# Refining a nanobody against YtxJ, substitution by substitution

The starting design was a 117-residue nanobody (VHH) directed at the bacillithiol system redox-active protein YtxJ from Candidatus Nomurabacteria, or possibly one domain of it. Every structure and binding outcome here was computed, and nothing was measured. Residues are numbered sequentially along each chain, without an antibody numbering scheme.

Target: MKNFLKPTTLLEIIEHSVKEPVLVFKHSLTCPISAGAYIRMNHGIEKKLIKYPVYIVVVQEKRELSNEIEQILNITHESPQIILIKNKQAIYDASHSDIQVNNIPLK

Starting nanobody: QVQLQESGGGLVQPGGSLRLSCAASGSISSSSNVGWYRQAPGKQREPVAISLSNGGLIYAEPVKGRFTISRDNAQNKVYLQMNSLKPEDTAVYYCWLVDYERVIESWGQGTQVTVSS

Here is the predicted structure of the unmutated complex.
């Protein structure tokens, strides 16, 4: 998952969002819909169609962080899910097949 | 690309056993997650058993203790041992592979498992 940032804490993500908008991608290793979303997101990063840093949160590996994201941002957990965070606030989210590179708001 | 082909499905009585095999035409690497999904008529495809690249095993609750997934990366094979089969296990079973390092995902065509009293 070389094209993604792997966070250790929610604070890391939130503080980064003050400097520039960031995406969080919640990914499930056991969900084919999530595998499809991963492939689309990875392509969008490689082709520079995604303008933001993208953190990946693998729910099987980082369950507590995934739960914190839901609680602090007040966005119901889904997987796959992307959340665009700006200035400590979620300003856009999409889940499942709605995860499309072209739908992500531009700066 | 990796092509997947399932075998070993069939008709079995309740309480019986079946062993499914999945042959991959390409490499199953140490970075691959592999598994089995199933789809009963009129239902969504659901996970059954997943073998993660890190050695972790994940089973759907209805199959825990009855089904065992295994993999042989050297022979490019994935297996599902199904014991104590129930009519509720009747479905088409699909082999699944994803490799996040190679950025590939593949499905088999499916094999029918029918558990009938």
């Amino acid at each position: 998952m070389k094209n993604f940032l792997k966070p250790t804490t929610l604070l890391e993500i939130i503080e980064h969002s003050v400097k520039e908008p960031v995406l969080v991608f919640k990914h499930s290793l056991t969900c084919p819909i999530s595998a499809g979303a991963y492939i689309r997101m990875n392509h969008g990063i490689e082709k520079k169609l995604i303008k933001y840093p993208v953190y990946i949160v693998v729910v099987q590996e980082k369950r507590e962080l995934s739960n914190e994201i839901e609680q602090i941002l007040n966005i119901t957990h889904e997987s796959p899910q992307i959340i665009l965070i700006k200035n400590k606030q979620a300003i856009y989210d999409a889940s499942h097949s709605d995860i499309q590179v072209n739908n992500i708001p531009l700066k | 690309q990796v092509q997947l082909q399932e075998s070993g499905g069939g008709l079995v009585q309740p309480g019986g056993s079946l062993r499914l095999s999945c042959a991959a035409s390409g490499s199953i690497s140490s970075s691959s997650n592999v598994g089995w999904y199933r789809q009963a008529p009129g239902k969504q495809r659901e996970p059954v058993a997943i073998s993660l690249s890190n050695g972790g095993l994940i089973y759907a609750e209805p199959v825990k203790g009855r089904f065992t997934i295994s993999r042989d990366n050297a022979q490019n094979k994935v297996y599902l041992q199904m014991n104590s089969l129930k009519p509720e296990d009747t479905a088409v079973y699909y082999c699944w592979l994803v490799d996040y390092e190679r950025v590939i995902e593949s499905w088999g065509q499916g094999t029918q498992v029918t558990v009938s009293s």

The nanobody sat over a target loop and the helix that follows it. In CDR2, L52 lay against the target's L29, while I50 and I58 met T30. Framework Y37 hydrogen-bonded to the backbone of T30 and, with W96 and W107, surrounded the target's P32. From CDR3, Y100 reached the target's M1, H27, L29, A35 and Y38, and V103 rested on helix residues I39 and N42.

Each design was made from the running best, initially this nanobody, and compared with it. All substitutions are in the binder.

## Design 1: Y100F and E101Y

Y100F removed the hydroxyl from the tyrosine that hydrogen-bonded to the target's H27, and E101Y replaced a glutamate that grazed the target's M1. Predicted binding was weaker, and the model could not place the nanobody reliably. Losing the hydrogen bond is a plausible cause, though the added bulk at 101 may have contributed.

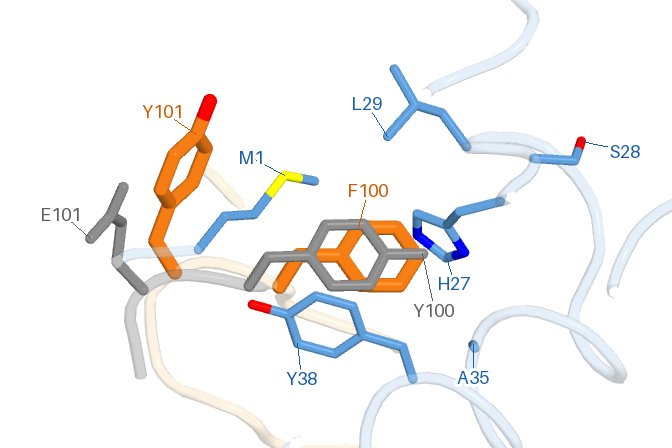
Y100F and E101Y near the target's M1, H27, L29 and Y38, with old side chains gray, new ones orange and target residues blue. Each close-up shows one of several predicted models, with close polar atoms joined by dashes; the text follows the consensus of the predictions, so the two can differ.

## Design 2: N33D, I50Y and Y100P

In the binder, N33 skimmed the target's L29, I50 lay on T30, and Y100 spanned the patch around H27. The variant was a poorer predicted binder, with an uncertain pose. Proline lacks tyrosine's reach and constrains the backbone, but its effect cannot be separated from the other two changes.

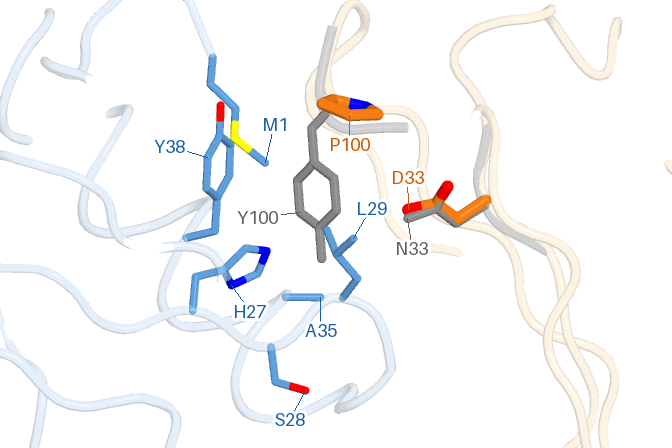
Y100P and N33D, overlaid on the earlier pose, near the target's M1, H27, L29 and Y38.

## Design 3: Y100L

Here Y100, with its broad packing and its bond to the target's H27, alone became leucine. The predicted effect was negative, and no dependable pose emerged. Leucine is hydrophobic but has neither ring nor hydroxyl, which suggests that a greasy side chain was not enough here.

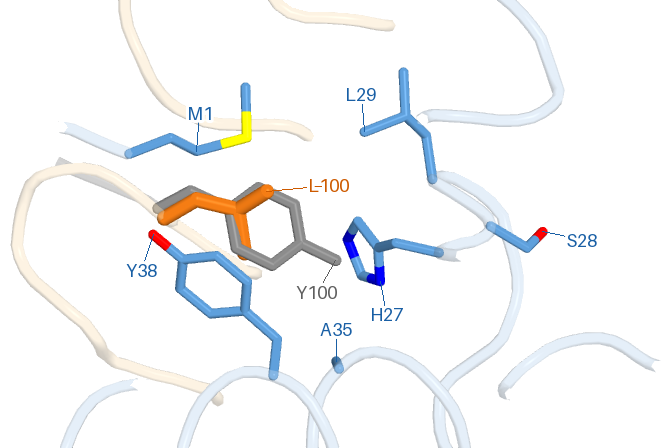
Y100L among the target's M1, H27, L29, A35 and Y38.

## Design 4: V103T

V103 rested on the target's I39 and N42, and threonine exchanged one of its methyl groups for a hydroxyl. Predicted binding weakened, leaving the placement in doubt. Since the two residues have nearly the same shape, polarity beside the nonpolar I39 was the likely problem.

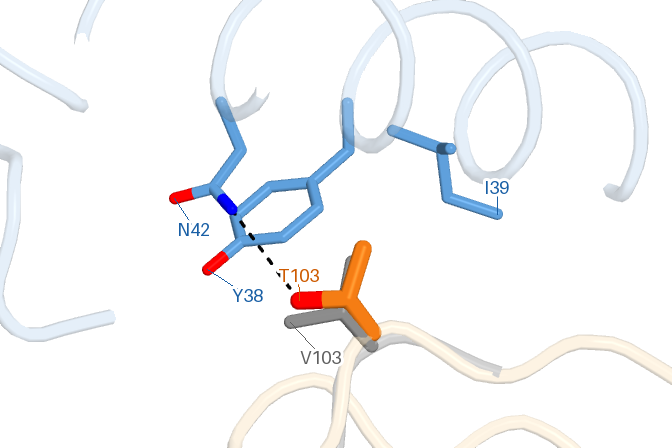
V103T beside the target's Y38, I39 and N42.

## Design 5: W96F and V103A

Both substitutions shrank a contact residue: W96 lay against the target's P32, and V103 against I39 and N42. This was a poorer predicted binder with no settled pose. Either change could have left nonpolar target surface uncovered.

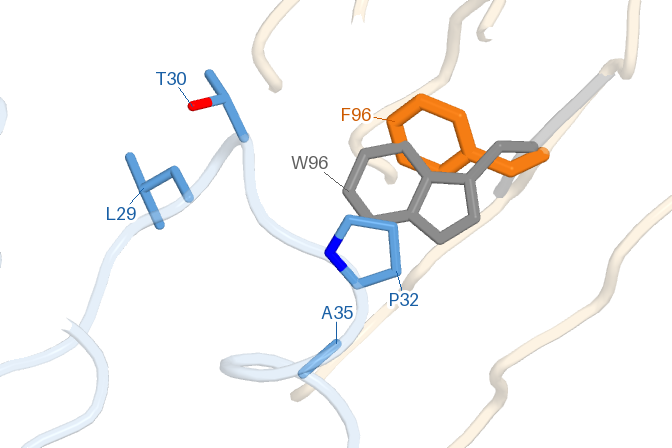
W96F, overlaid on the earlier pose, near the target's L29, T30, P32 and A35.

## Design 6: W96T, V98L and E101I

W96 covered the target's P32, while V98 and E101 only brushed A35 and M1, respectively. The predicted effect was negative, and the complex was not modelled with confidence. Proline rings pack well against aromatic faces, so losing tryptophan is a reasonable suspect, although it was never changed alone.

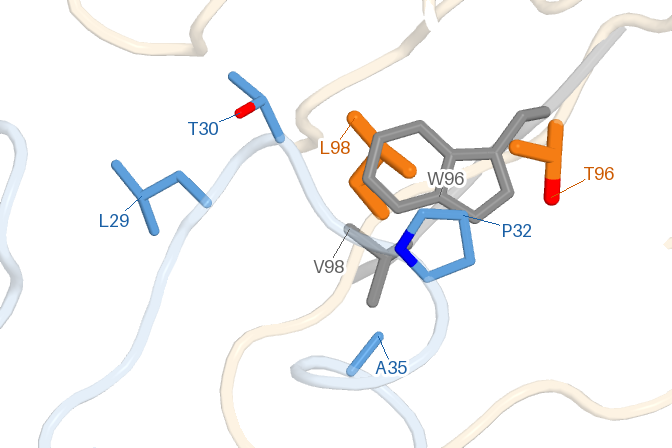
V98L and W96T, overlaid on the earlier pose, near the target's L29, T30, P32 and A35.

## Design 7: L52F, Y100L and V103F

Phenylalanines replaced L52, on the target's L29, and V103, on I39 and N42, while leucine replaced Y100 at H27. Predicted binding was weaker, with no trustworthy pose. Y100L had already been unfavorable alone, so this says little about either phenylalanine.

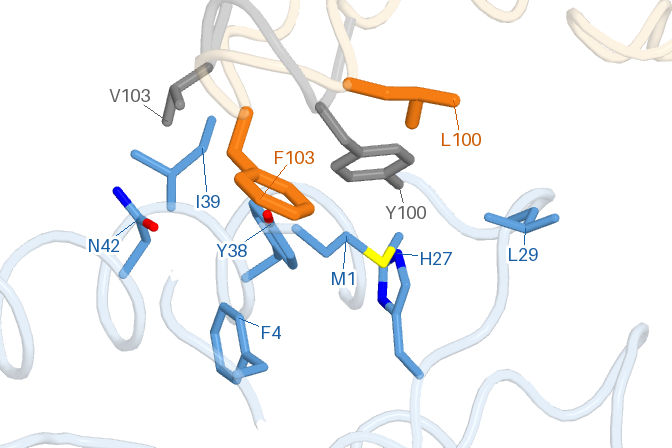
Y100L and V103F, overlaid on the earlier pose, near the target's H27, L29, Y38, I39 and N42.

## Design 8: V34I, S53V and V98F

The binder's V34 and S53 had no consistent target contact, and V98 just reached the target's A35. The predicted effect was positive, and all three substitutions entered the running best.

F98 lay across helix residues A35, Y38 and I39, while I34 and V53 made no stable contact. The binder's N33 gained a hydrogen bond to the backbone of L29, V103 picked up Y38, and Y100 let go of A35. The ring probably covered a nonpolar patch that valine was too short to fill, though no variant isolated it.

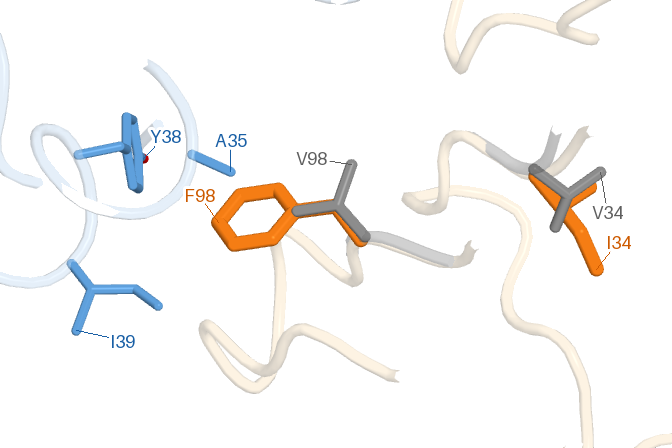
V98F and V34I, shown with the target's A35, Y38 and I39.

## Design 9: I58V, F98L and Y100W

I58V shortened a residue on the target's T30, F98L removed the ring from A35, Y38 and I39, and Y100W enlarged the residue bonded to H27. Predicted binding was much weaker, and the pose became unreliable. Altering two neighboring aromatics may have disrupted CDR3's fit, but the individual costs are unknown.

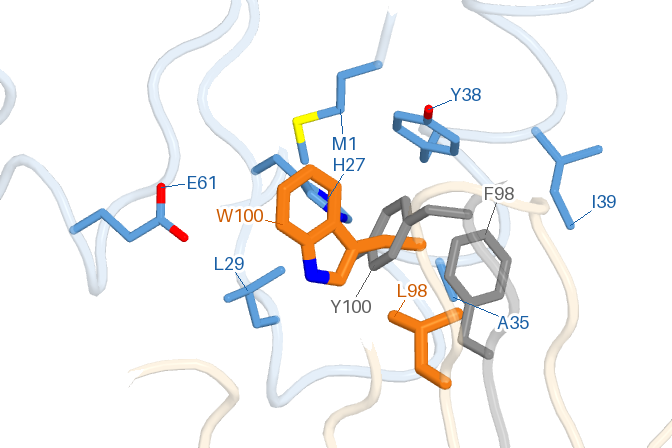
Y100W and F98L near the target's H27, L29, A35, Y38 and I39.

## Design 10: N33F and V103W

Large rings replaced N33, which bonded to the backbone of the target's L29, and V103, which touched Y38, I39 and N42. The result was a far poorer predicted binder that could not be confidently positioned. Phenylalanine's side chain cannot make that hydrogen bond, and tryptophan may have crowded the helix.

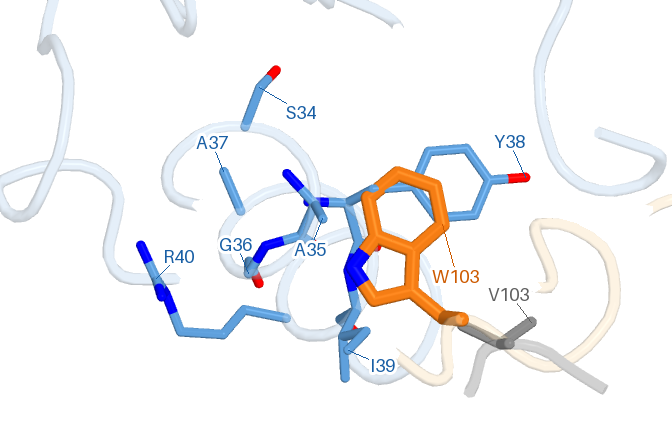
V103W, overlaid on the earlier pose, beside the target stretch from S34 to R40.

## Design 11: I58D

I58, lying against the target's T30, became a negatively charged aspartate. Predicted binding was much stronger, and D58 was carried forward. It still packed against T30 and gained no new hydrogen bond, so the contacts do not explain the improvement. A polar side chain may simply have suited the surroundings of this threonine better.

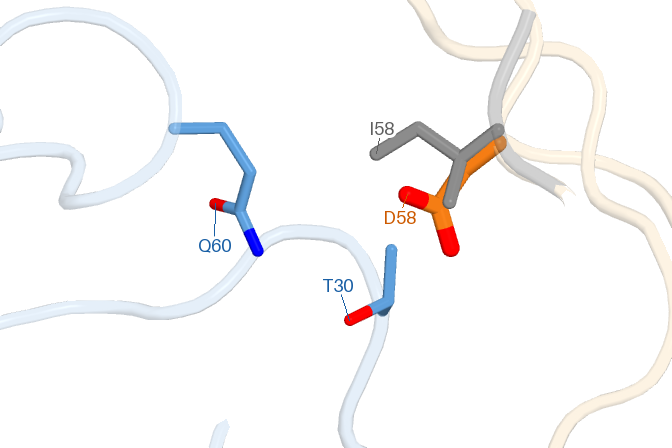
I58D near the target's T30 and Q60.

## Design 12: Y100L

Leucine again replaced Y100, now in a background containing F98 and D58, where the tyrosine touched the target's M1, L29 and Y38 and bonded to H27. The predicted effect was strongly negative.

L100 kept M1, L29 and Y38 but lost H27 entirely. New hydrogen bonds joined its backbone to Y38, and the binder's E101 to the backbone of M1. However, N33 traded its bond to L29 for simple packing, and the binder's N54 lost a bond it had been making to the target's E61. Tyrosine therefore seems to have both engaged H27 and steadied the wider interface.

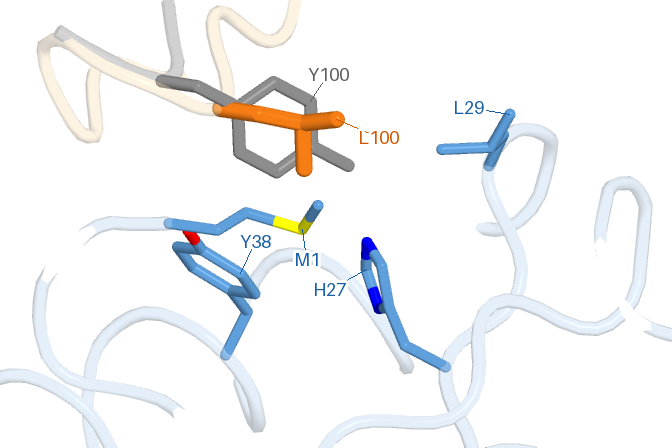
Y100L among the target's M1, H27, L29 and Y38.

## Design 13: E105F

Phenylalanine replaced E105, which made glancing contact with the target's P32, A35 and I39. Predicted binding was weaker, so the glutamate stayed. F105 packed against I39, and the binder's W96 gained A35. These additions do not account for the decline, and show that more hydrophobic contact need not improve a design.

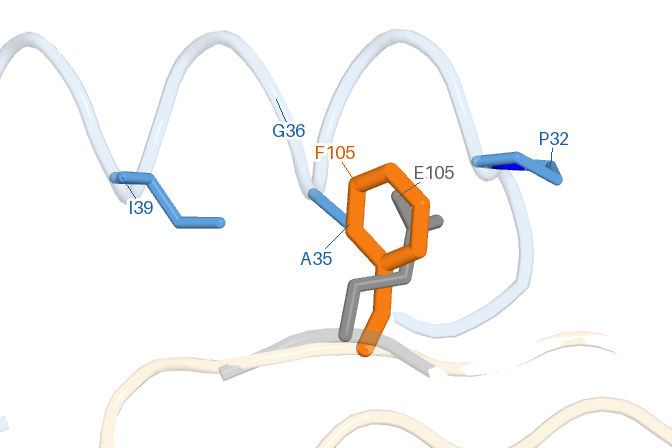
E105F near the target's P32, A35, G36 and I39.

## Design 14: V53Y and E105Q

V53, which by now rested on the target's L29, became tyrosine, and E105, at the fringe of P32, A35 and I39, became glutamine. This was a better predicted binder, and it became the running best.

Y53 kept L29, added M1 and hydrogen-bonded to the target's E61, while Q105 settled against P32. Tyrosine can cover nonpolar side chains while offering its hydroxyl to a carboxylate, and neutral glutamine may sit more easily than glutamate beside proline. Either or both could have helped.

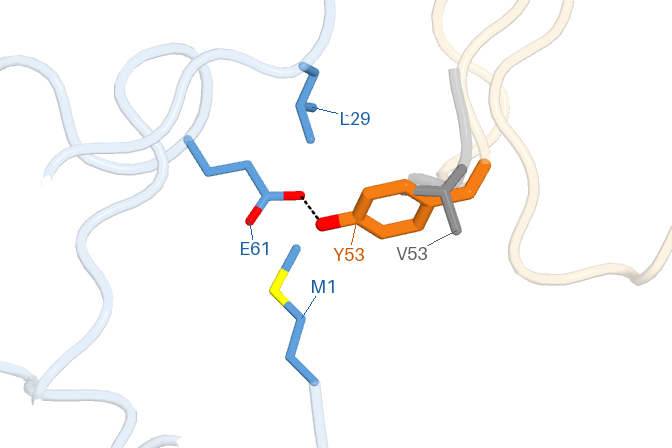
V53Y beside the target's M1, L29 and E61.

## Design 15: I104S

Serine replaced I104, a CDR3 residue without lasting target contact. Predicted binding was essentially unchanged, and the substitution was not kept. S104 only grazed the target's I39, suggesting that this side chain contributed little.

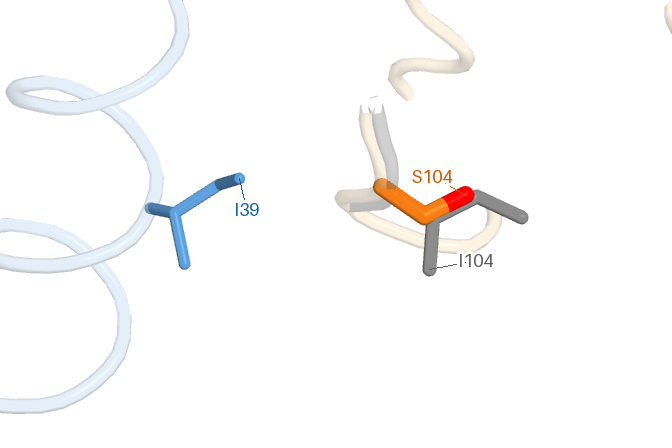
I104S near the target's I39.

## Design 16: S31V, N33S and I50Q

The binder's S31 had no regular target contact, N33 bonded to the backbone of the target's L29, and I50 lay on T30. The predicted effect was negative.

V31 stayed off the target and Q50 still met T30, but S33 merely brushed L29, and Q105 lost P32. Serine was probably too short to preserve the hydrogen bond, although the polar change at 50 may also have mattered.

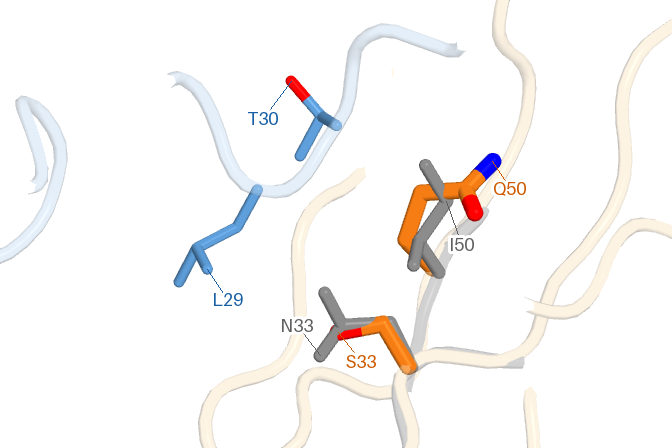
I50Q and N33S near the target's L29 and T30.

## Design 17: G56S and I104S

Neither G56 in CDR2 nor I104 in CDR3 touched the target consistently. With serine at both, the predicted effect was neutral, and the running best stood. S56 made no steady contact and S104 again skimmed the target's I39, as might be expected of peripheral positions.

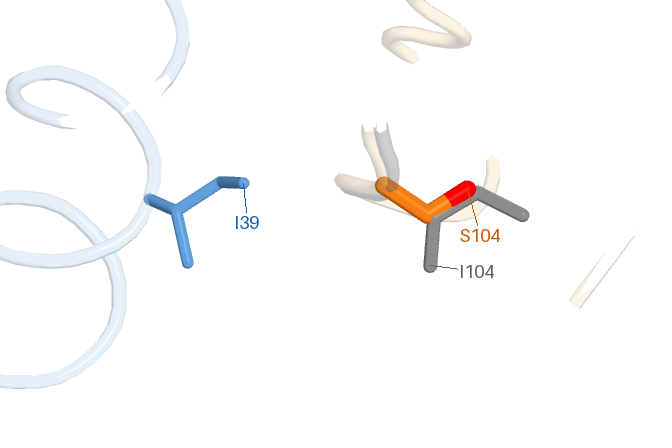
I104S beside the target's I39.

## Design 18: S31V and G56S

The binder's S31 and G56 both lacked persistent contact with the target. Predicted binding stayed about the same, and neither substitution was adopted. The new side chains did not engage the target either. This tolerance of S31V points toward N33S, I50Q or both as the cause of design 16's decline.

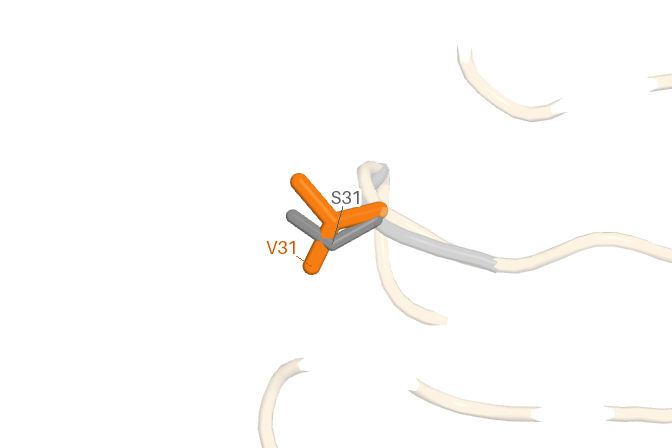
S31V, with no target residue close enough to be drawn.

## The best design

Design 14 was the best overall, a far better predicted binder than the start, with a confidently modelled interface. It carried V34I, S53Y (by way of valine), I58D, V98F and E105Q.

Its sequence: QVQLQESGGGLVQPGGSLRLSCAASGSISSSSNIGWYRQAPGKQREPVAISLYNGGLDYAEPVKGRFTISRDNAQNKVYLQMNSLKPEDTAVYYCWLFDYERVIQSWGQGTQVTVSS

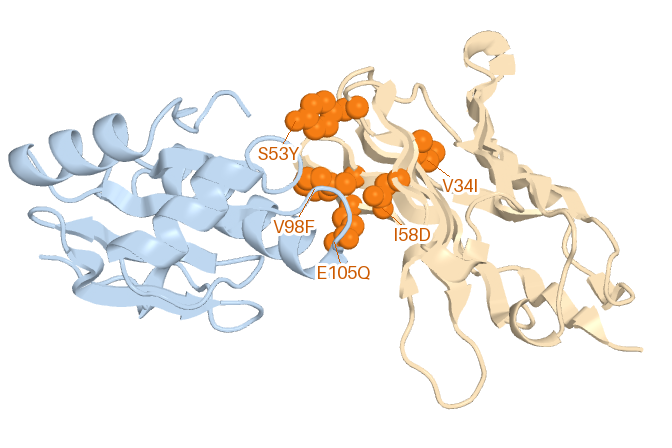
The whole final complex, with the target pale blue, the binder pale orange and side chains that differ from the start as orange spheres.

## What this target wants from a binder

The predictions favor aromatic packing supported by well-placed hydrogen bonds. The clearest preferences are tyrosine at binder position 100, bonding to the target's H27 amid M1, L29 and Y38; a compact nonpolar valine at 103 against the helix; and aspartate over isoleucine at 58, beside T30.

On evidence from combined substitutions, they also favor phenylalanine at 98 across the target's A35, Y38 and I39, tyrosine at 53 reaching E61, and asparagine at 33 bonding to the backbone of L29. The best design enclosed the target's P32 with Y37, W96, Q105 and W107, held L29 and T30 with L52, I50 and Y37, and bonded N54 to E61.

The predictions argue against replacing Y100, putting a polar residue at 103 or adding phenylalanine at 105. More tentatively, they discourage shrinking W96, resizing V103 or giving up N33. The changes tried at 31, 56 and 104, away from the main contacts, offered no predicted benefit.